The starting design was a 91-residue minibinder set against the SSB domain of single-stranded DNA-binding protein from Buchnera aphidicola subsp. Baizongia pistaciae. All structures and binding effects described here were inferred by computation, not observed in experiments.

Target sequence: INKVILIGYLGQDPDVRYMQNGSAVTNITLATSETWKDKNNGEIKEKTEWHRIVFFNKLAEIAGEYLKKGSQVYIEGSLQTRKWKDQNGIERYITEIIVSVGGTMQ

Starting binder sequence: SEVERATAALLAEARGLLEELRASGEETEGLLLIERAPAEDDDGGGRVSTLTAYARRGERSTFMVMRAKSDAEEPAVLRRMIALLRRFMAQ

Co-folded model of the target and the binder:
């Protein structure tokens, strides 16, 4: 099973792009935060994680139209890791959460 | 069927929440969408649903994308979506 469920807030406005075939792709960065009380000293602790979310096709168009920095987002998606090369030619890996409607050929 | 009636009732409830939002007299927007497709891993017996909701009141907004693995799961997914919409509207 490859399933991720997140609820958090957008860190920046969505980045909307289009592929050569005209299909939309929207990228967002989603912040999730956890807060707890340290049982040793009673202090409030907080940890924020940043997630890369990618929407495709109709979902990308909707996300790009409606989302803004600070929007609350609940998504269900899957993890995908891909390679890319930086400006120095070094291979890097990036893990993204993919949100798409299943079964669509376009 | 009982599942189809439950889904229809829950969609009507979710739409009603968005109408309440619009009637609140504030700067508001709302969207509710359900999209069904054949299951990718199945030999053709099942279908999956993607449910999308958006609600905005002024500078605050919430956007949700949830999946139901089958028609039978749609009511449970919708109840979860409705709970989140109610929480958003109560803030």
């Amino acid at each position: 099973i490859n399933k991720v469920i997140l609820i958090g807030y957008l860190g920046q406005d969505p980045d909307v792009r289009y592929m050569q075939n005209g299909s939309a792709v929207t990228n967002i960065t989603l912040a999730t935060s956890e807060t707890w009380k340290d049982k040793n000293n009673g202090e409030i602790k907080e940890k924020t994680e940043w997630h890369r979310i990618v929407f495709f096709n109709k979902l990308a168009e909707i996300a790009g139209e409606y989302l803004k920095k600070g929007s609350q987002v609940y998504i269900e998606g899957s993890l995908q890791t891909r390679k890319w090369k930086d400006q120095n030619g070094i291979e890097r890996y990036i893990t993204e959460i993919i949100v798409s409607v299943g079964g669509t050929m376009q | 069927s009982e599942v189809e009636r439950a889904t229809a009732a829950l969609l009507a409830e979710a739409r009603g929440l968005l109408e309440e939002l619009r009637a609140s007299g504030e700067e508001t927007e709302g969207l509710l969408l359900i999209e069904r497709a054949p299951a990718e891993d199945d030999d053709g017996g099942g279908r999956v649903s993607t449910l999308t909701a958006y609600a905005r009141r002024g500078e605050r907004s919430t956007f949700m994308v949830m999946r139901a693995k089958s028609d039978a799961e749609e009511p449970a997914v919708l109840r979860r979506m409705i709970a989140l919409l109610r929480r958003f509207m109560a803030q």

The binder's third strand paired with a target strand through backbone hydrogen bonds to target Gln72, Tyr74 and Glu76. Its first two strands reached the target helix bearing Lys58 and Tyr66, and the target loop at Val101. From its second helix, Arg80 formed a salt bridge with target Glu76. This design was the first baseline.

## Mutant 1: position 61

Binder serine 61, which hydrogen-bonded to target Ser71 and paired backbones with target Gln72, was changed to aspartate. In the prediction, the mutant seemed to bind about as strongly as the baseline, which stayed. Asp61 kept both bonds and added a salt bridge to target Lys68, perhaps only repaying the cost of drawing charges out of water.

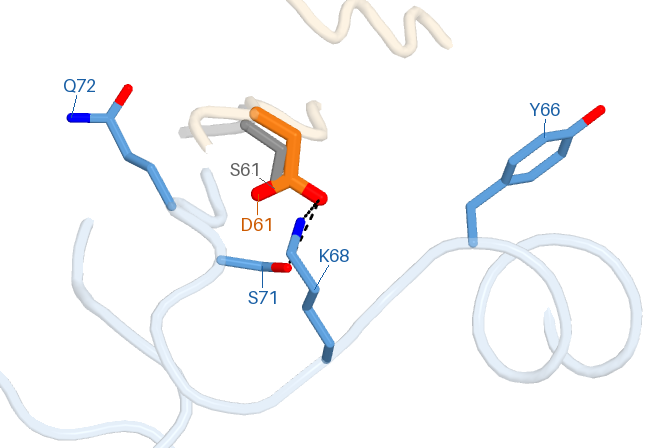
Serine 61 to aspartate, with the old side chain gray, the new one orange, and target Tyr66, Lys68, Ser71 and Gln72 blue. These views use one predicted model apiece and draw its polar contacts as dashes; the description keeps to bonds found in a majority of the models.

## Mutant 2: positions 62, 63 and 64

The third-strand changes were threonine 62 to serine, phenylalanine 63 to serine and methionine 64 to tyrosine. The threonine had touched target Gln72 and the methionine target Tyr74, while the phenylalanine sat among target Phe55, Ile62, Ala63, Leu67 and Val73. After these changes, the binder showed a large loss in predicted affinity, and they were dropped. It could not be placed reliably. Emptying that hydrophobic pocket was a plausible cause, though not an isolated one.

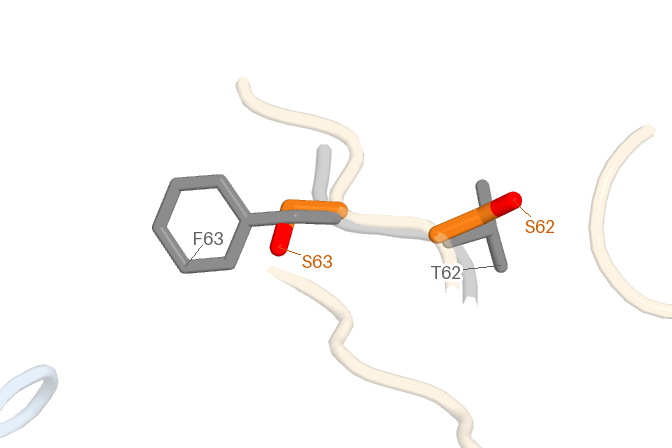
Phenylalanine 63 to serine and threonine 62 to serine, with the old binder overlaid on the new pose.

## Mutant 3: positions 54, 63 and 66

This mutant changed tyrosine 54 to methionine, phenylalanine 63 to asparagine and methionine 66 to phenylalanine. The originals had met the target at Tyr66, the hydrophobic pocket, and Tyr74 and Glu76, respectively. According to the model, the changes likely diminished binding greatly, so the baseline stayed. Again no dependable arrangement emerged, and again a polar replacement for binder Phe63 was the chief suspect.

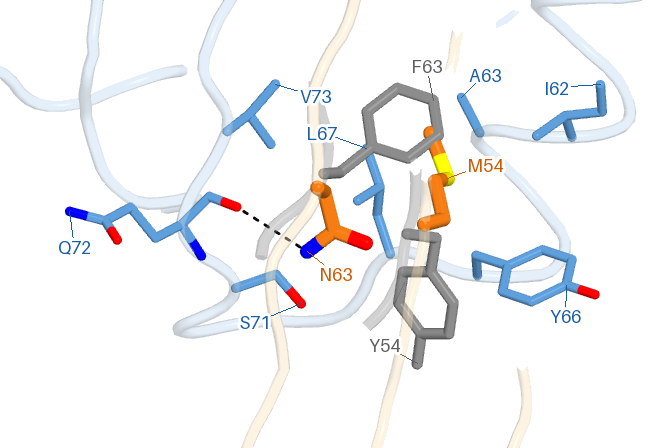
Phenylalanine 63 to asparagine and tyrosine 54 to methionine, with target Ile62, Tyr66, Leu67 and Val73.

## Mutant 4: position 35

Binder glutamate 35, lying against target Val101 from the first strand, was changed to isoleucine. The computed consequence was severely weakened binding, and the change was discarded. The binder's placement became uncertain. The old contact did not explain this, since isoleucine would ordinarily suit a neighboring valine.

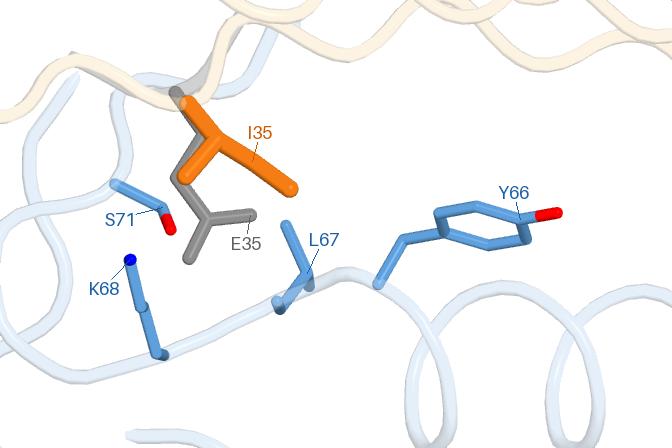
Glutamate 35 to isoleucine, with the old binder overlaid on the new pose and target Tyr66, Leu67, Lys68 and Ser71 drawn.

## Mutant 5: positions 54, 62 and 67

Tyrosine 54 to methionine came with threonine 62 to lysine and arginine 67 to tyrosine. The first two originals had touched target Tyr66 and Gln72, while the arginine hydrogen-bonded to target Glu76 and Ser100. For binding, the set was predicted to be unfavorable, and it was not kept. Binder Tyr67 preserved those bonds and spread onto target Gly102 and Gly103, but binder Arg80 lost its salt bridge, which may have outweighed the added contact.

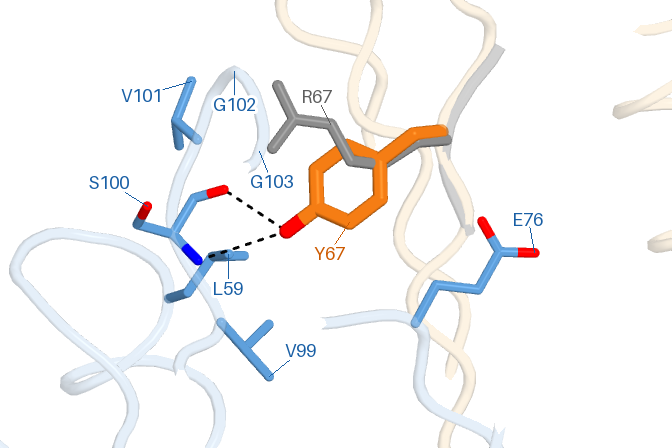
Arginine 67 to tyrosine, with target Glu76, Ser100, Gly102 and Gly103.

## Mutant 6: positions 31, 33 and 54

The changes were leucine 31 to isoleucine, leucine 33 to aspartate and tyrosine 54 to phenylalanine. Binder Leu31 and Tyr54 had rested on target Tyr66, and binder Leu33 on target Lys58. For this mutant, modelled affinity held steady, and the baseline remained. Binder Asp33 formed a salt bridge with that lysine, while the conservative replacements kept their hold on target Tyr66, suggesting an even trade.

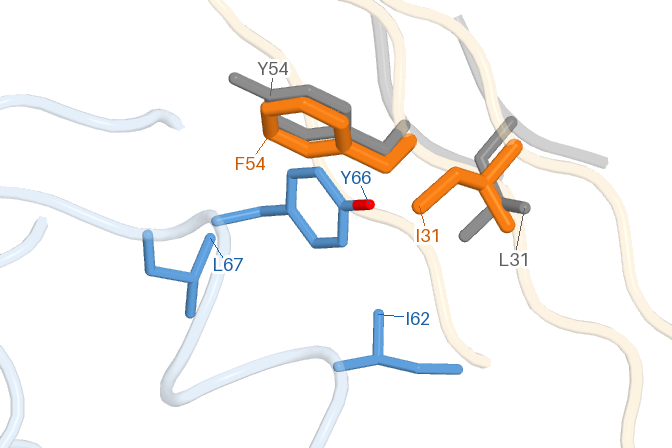
Leucine 31 to isoleucine and tyrosine 54 to phenylalanine, with target Ile62, Tyr66 and Leu67.

## Mutant 7: position 50

Binder threonine 50, a second-strand neighbor of target Val101, was changed to valine. This mutant seemed, by computation, to bind more strongly than the baseline, and replaced it. The valine kept that contact and also met target Leu59. Exchanging a hydroxyl for a methyl group preserved the shape and probably suited these nonpolar neighbors better.

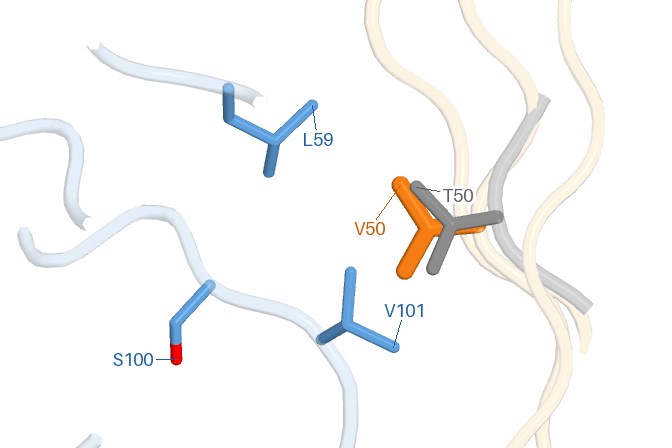
Threonine 50 to valine, with target Leu59, Ser100 and Val101.

## Mutant 8: positions 33, 44 and 67

Next came leucine 33 to histidine, glycine 44 to aspartate and arginine 67 to methionine. The leucine had touched target Lys58, the arginine target Glu76 and Ser100, and the loop glycine nothing consistently. Afterward, predicted affinity was on a par with the baseline, which stayed. Binder His33 added contact with target Ile62, while binder Met67 gave up the bond to target Ser100 and leaned on target Val99. Gains and losses may have cancelled.

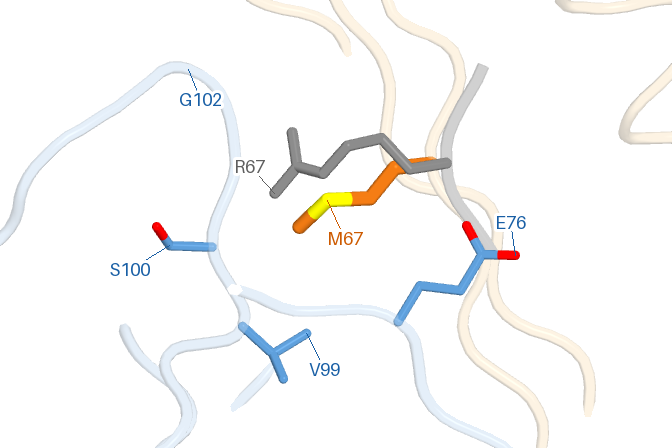
Arginine 67 to methionine, with target Glu76, Val99, Ser100 and Gly102.

## Mutant 9: positions 33 and 62

Leucine 33 to histidine returned alongside threonine 62 to isoleucine. The leucine had lain against target Lys58, and the threonine had hydrogen-bonded to target Gln72. By the model's account, the pair likely enhanced binding, and both entered the baseline. The histidine settled on target Ile62, and the isoleucine replaced the hydrogen bond with packing. Isoleucine's preference for strands may have helped, but neither change was tried alone.

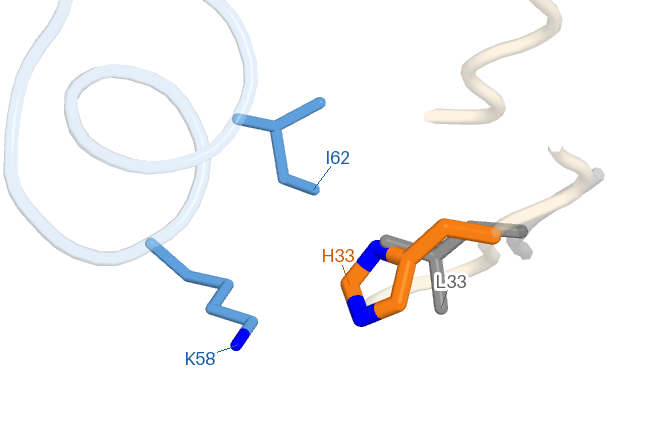
Leucine 33 to histidine, with target Lys58 and Ile62.

## Mutant 10: positions 29, 54 and 80

This mutant changed glutamate 29 to methionine, tyrosine 54 to arginine and arginine 80 to asparagine. The glutamate and tyrosine had touched target Tyr66, while binder Arg80 paired with target Glu76 near the like-charged target Lys3. The predicted consequence was much weaker binding, and the set was dropped. Binder Asn80 hydrogen-bonded to target Tyr74, but the salt bridge vanished, as did contacts from binder Leu31, His33 and Glu35. Any of these losses could have contributed.

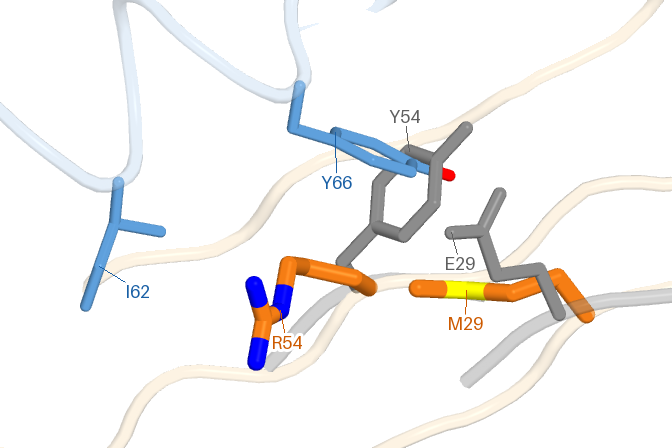
Tyrosine 54 to arginine and glutamate 29 to methionine, with target Ile62 and Tyr66.

## Mutant 11: positions 34, 61 and 69

Isoleucine 34 to valine accompanied serine 61 to aspartate and lysine 69 to serine. Binder Ser61 now only grazed target Ser71 and Gln72, and the other two had no lasting target contact. Toward the target, the set was computed to be slightly favorable, and it was carried forward. Binder Asp61 bonded to both residues and formed a salt bridge with target Lys68. It may have secured a loosened strand end, but it had been neutral alone earlier, so its companions could have mattered.

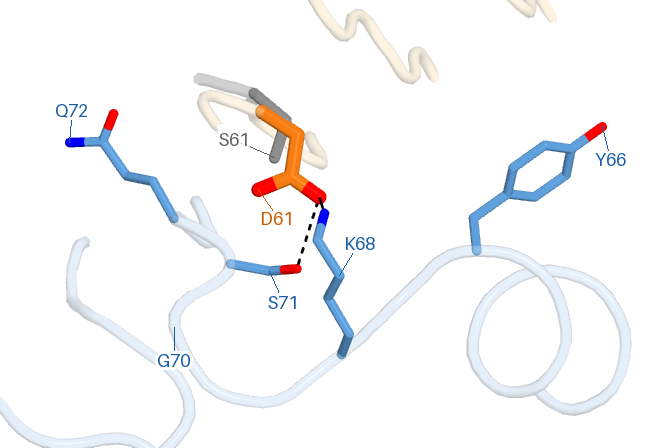
Serine 61 to aspartate, with target Lys68, Gly70, Ser71 and Gln72.

## Mutant 12: position 37

Binder alanine 37, touching target Val101 from the first strand, was changed to valine. For this mutant, expected affinity stayed about level, and alanine was retained. The valine met target Gly102 instead, apparently moving a contact without improving the fit.

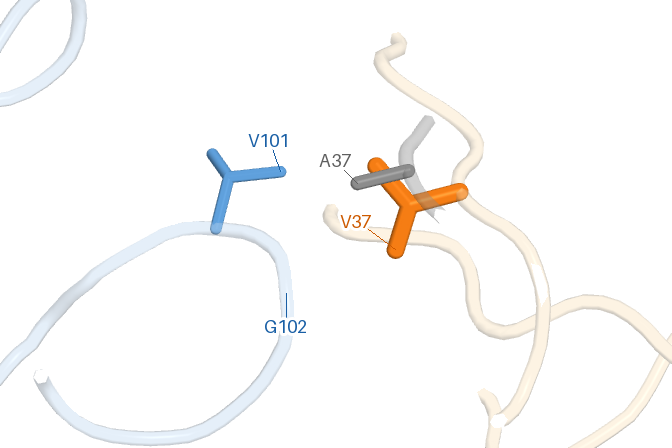
Alanine 37 to valine, with target Val101 and Gly102.

## Mutant 13: positions 7 and 66

The changes were threonine 7 to serine and methionine 66 to proline. The first-helix threonine had no regular target partner, while the methionine lay against target Tyr74 and Glu76. The mutant seemed in the prediction to bind slightly less strongly than the baseline, and was set aside. Proline kept both contacts, but binder Arg67 lost its bond to target Ser100, possibly because the rigid ring strained the strand.

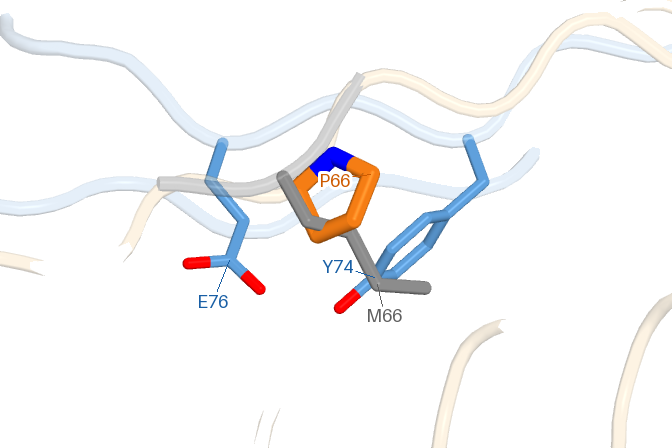
Methionine 66 to proline, with target Tyr74 and Glu76.

## Mutant 14: position 40

Binder glutamate 40, a loop residue skimming target Gly102, Gly103 and Thr104, was changed to aspartate. After the change, modelled affinity roughly matched the baseline, which stayed. The shorter side chain made no persistent contact, suggesting that this position contributed little.

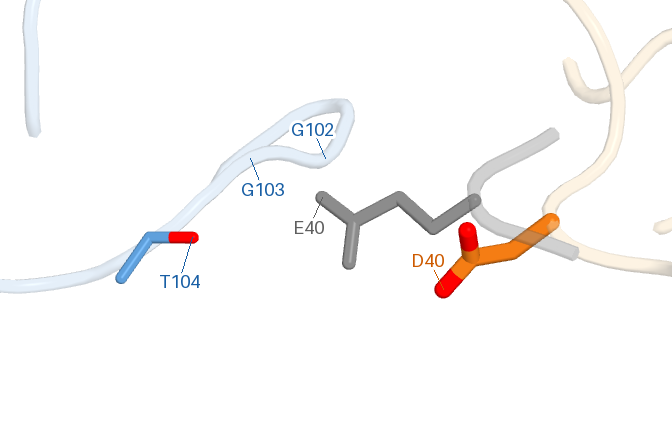
Glutamate 40 to aspartate, with target Gly102, Gly103 and Thr104.

## The resulting design

The best design was mutant 11, predicted to bind far better than the start. Its new residues were His33, Val34, Val50, Asp61, Ile62 and Ser69.

Final binder sequence: SEVERATAALLAEARGLLEELRASGEETEGLLHVERAPAEDDDGGGRVSVLTAYARRGERDIFMVMRASSDAEEPAVLRRMIALLRRFMAQ

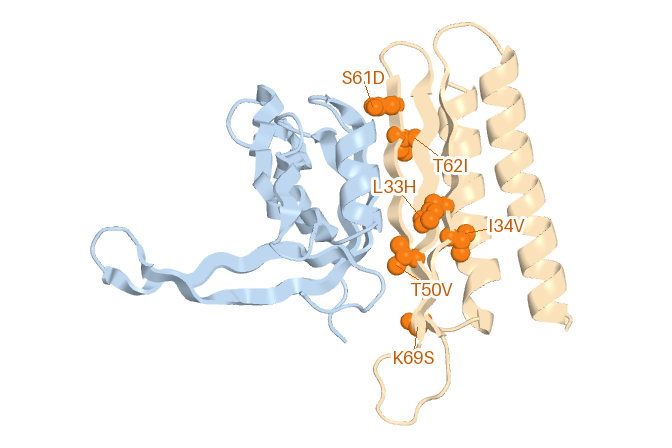
The whole final complex, with the target pale blue, the binder pale orange and the changed side chains as orange spheres.

The predictions favored a binder strand, positions 61 to 67, paired along target Gln72 to Glu76, with binder Phe63 filling the hydrophobic pocket. The clearest single gain was a small nonpolar side chain at binder position 50, beside target Leu59 and Val101. On the binder, histidine at 33, aspartate at 61 and isoleucine at 62 were favored only within combinations. The best designs also kept an aromatic ring at 54 against target Tyr66, and arginine at 80 paired with target Glu76.

The predictions argued against isoleucine at binder position 35 and, less directly because other changes came along, against small polar residues at 63, nonaromatic residues at 54, losing the Arg80 salt bridge and, mildly, proline at 66. An added salt bridge did not by itself ensure a predicted gain.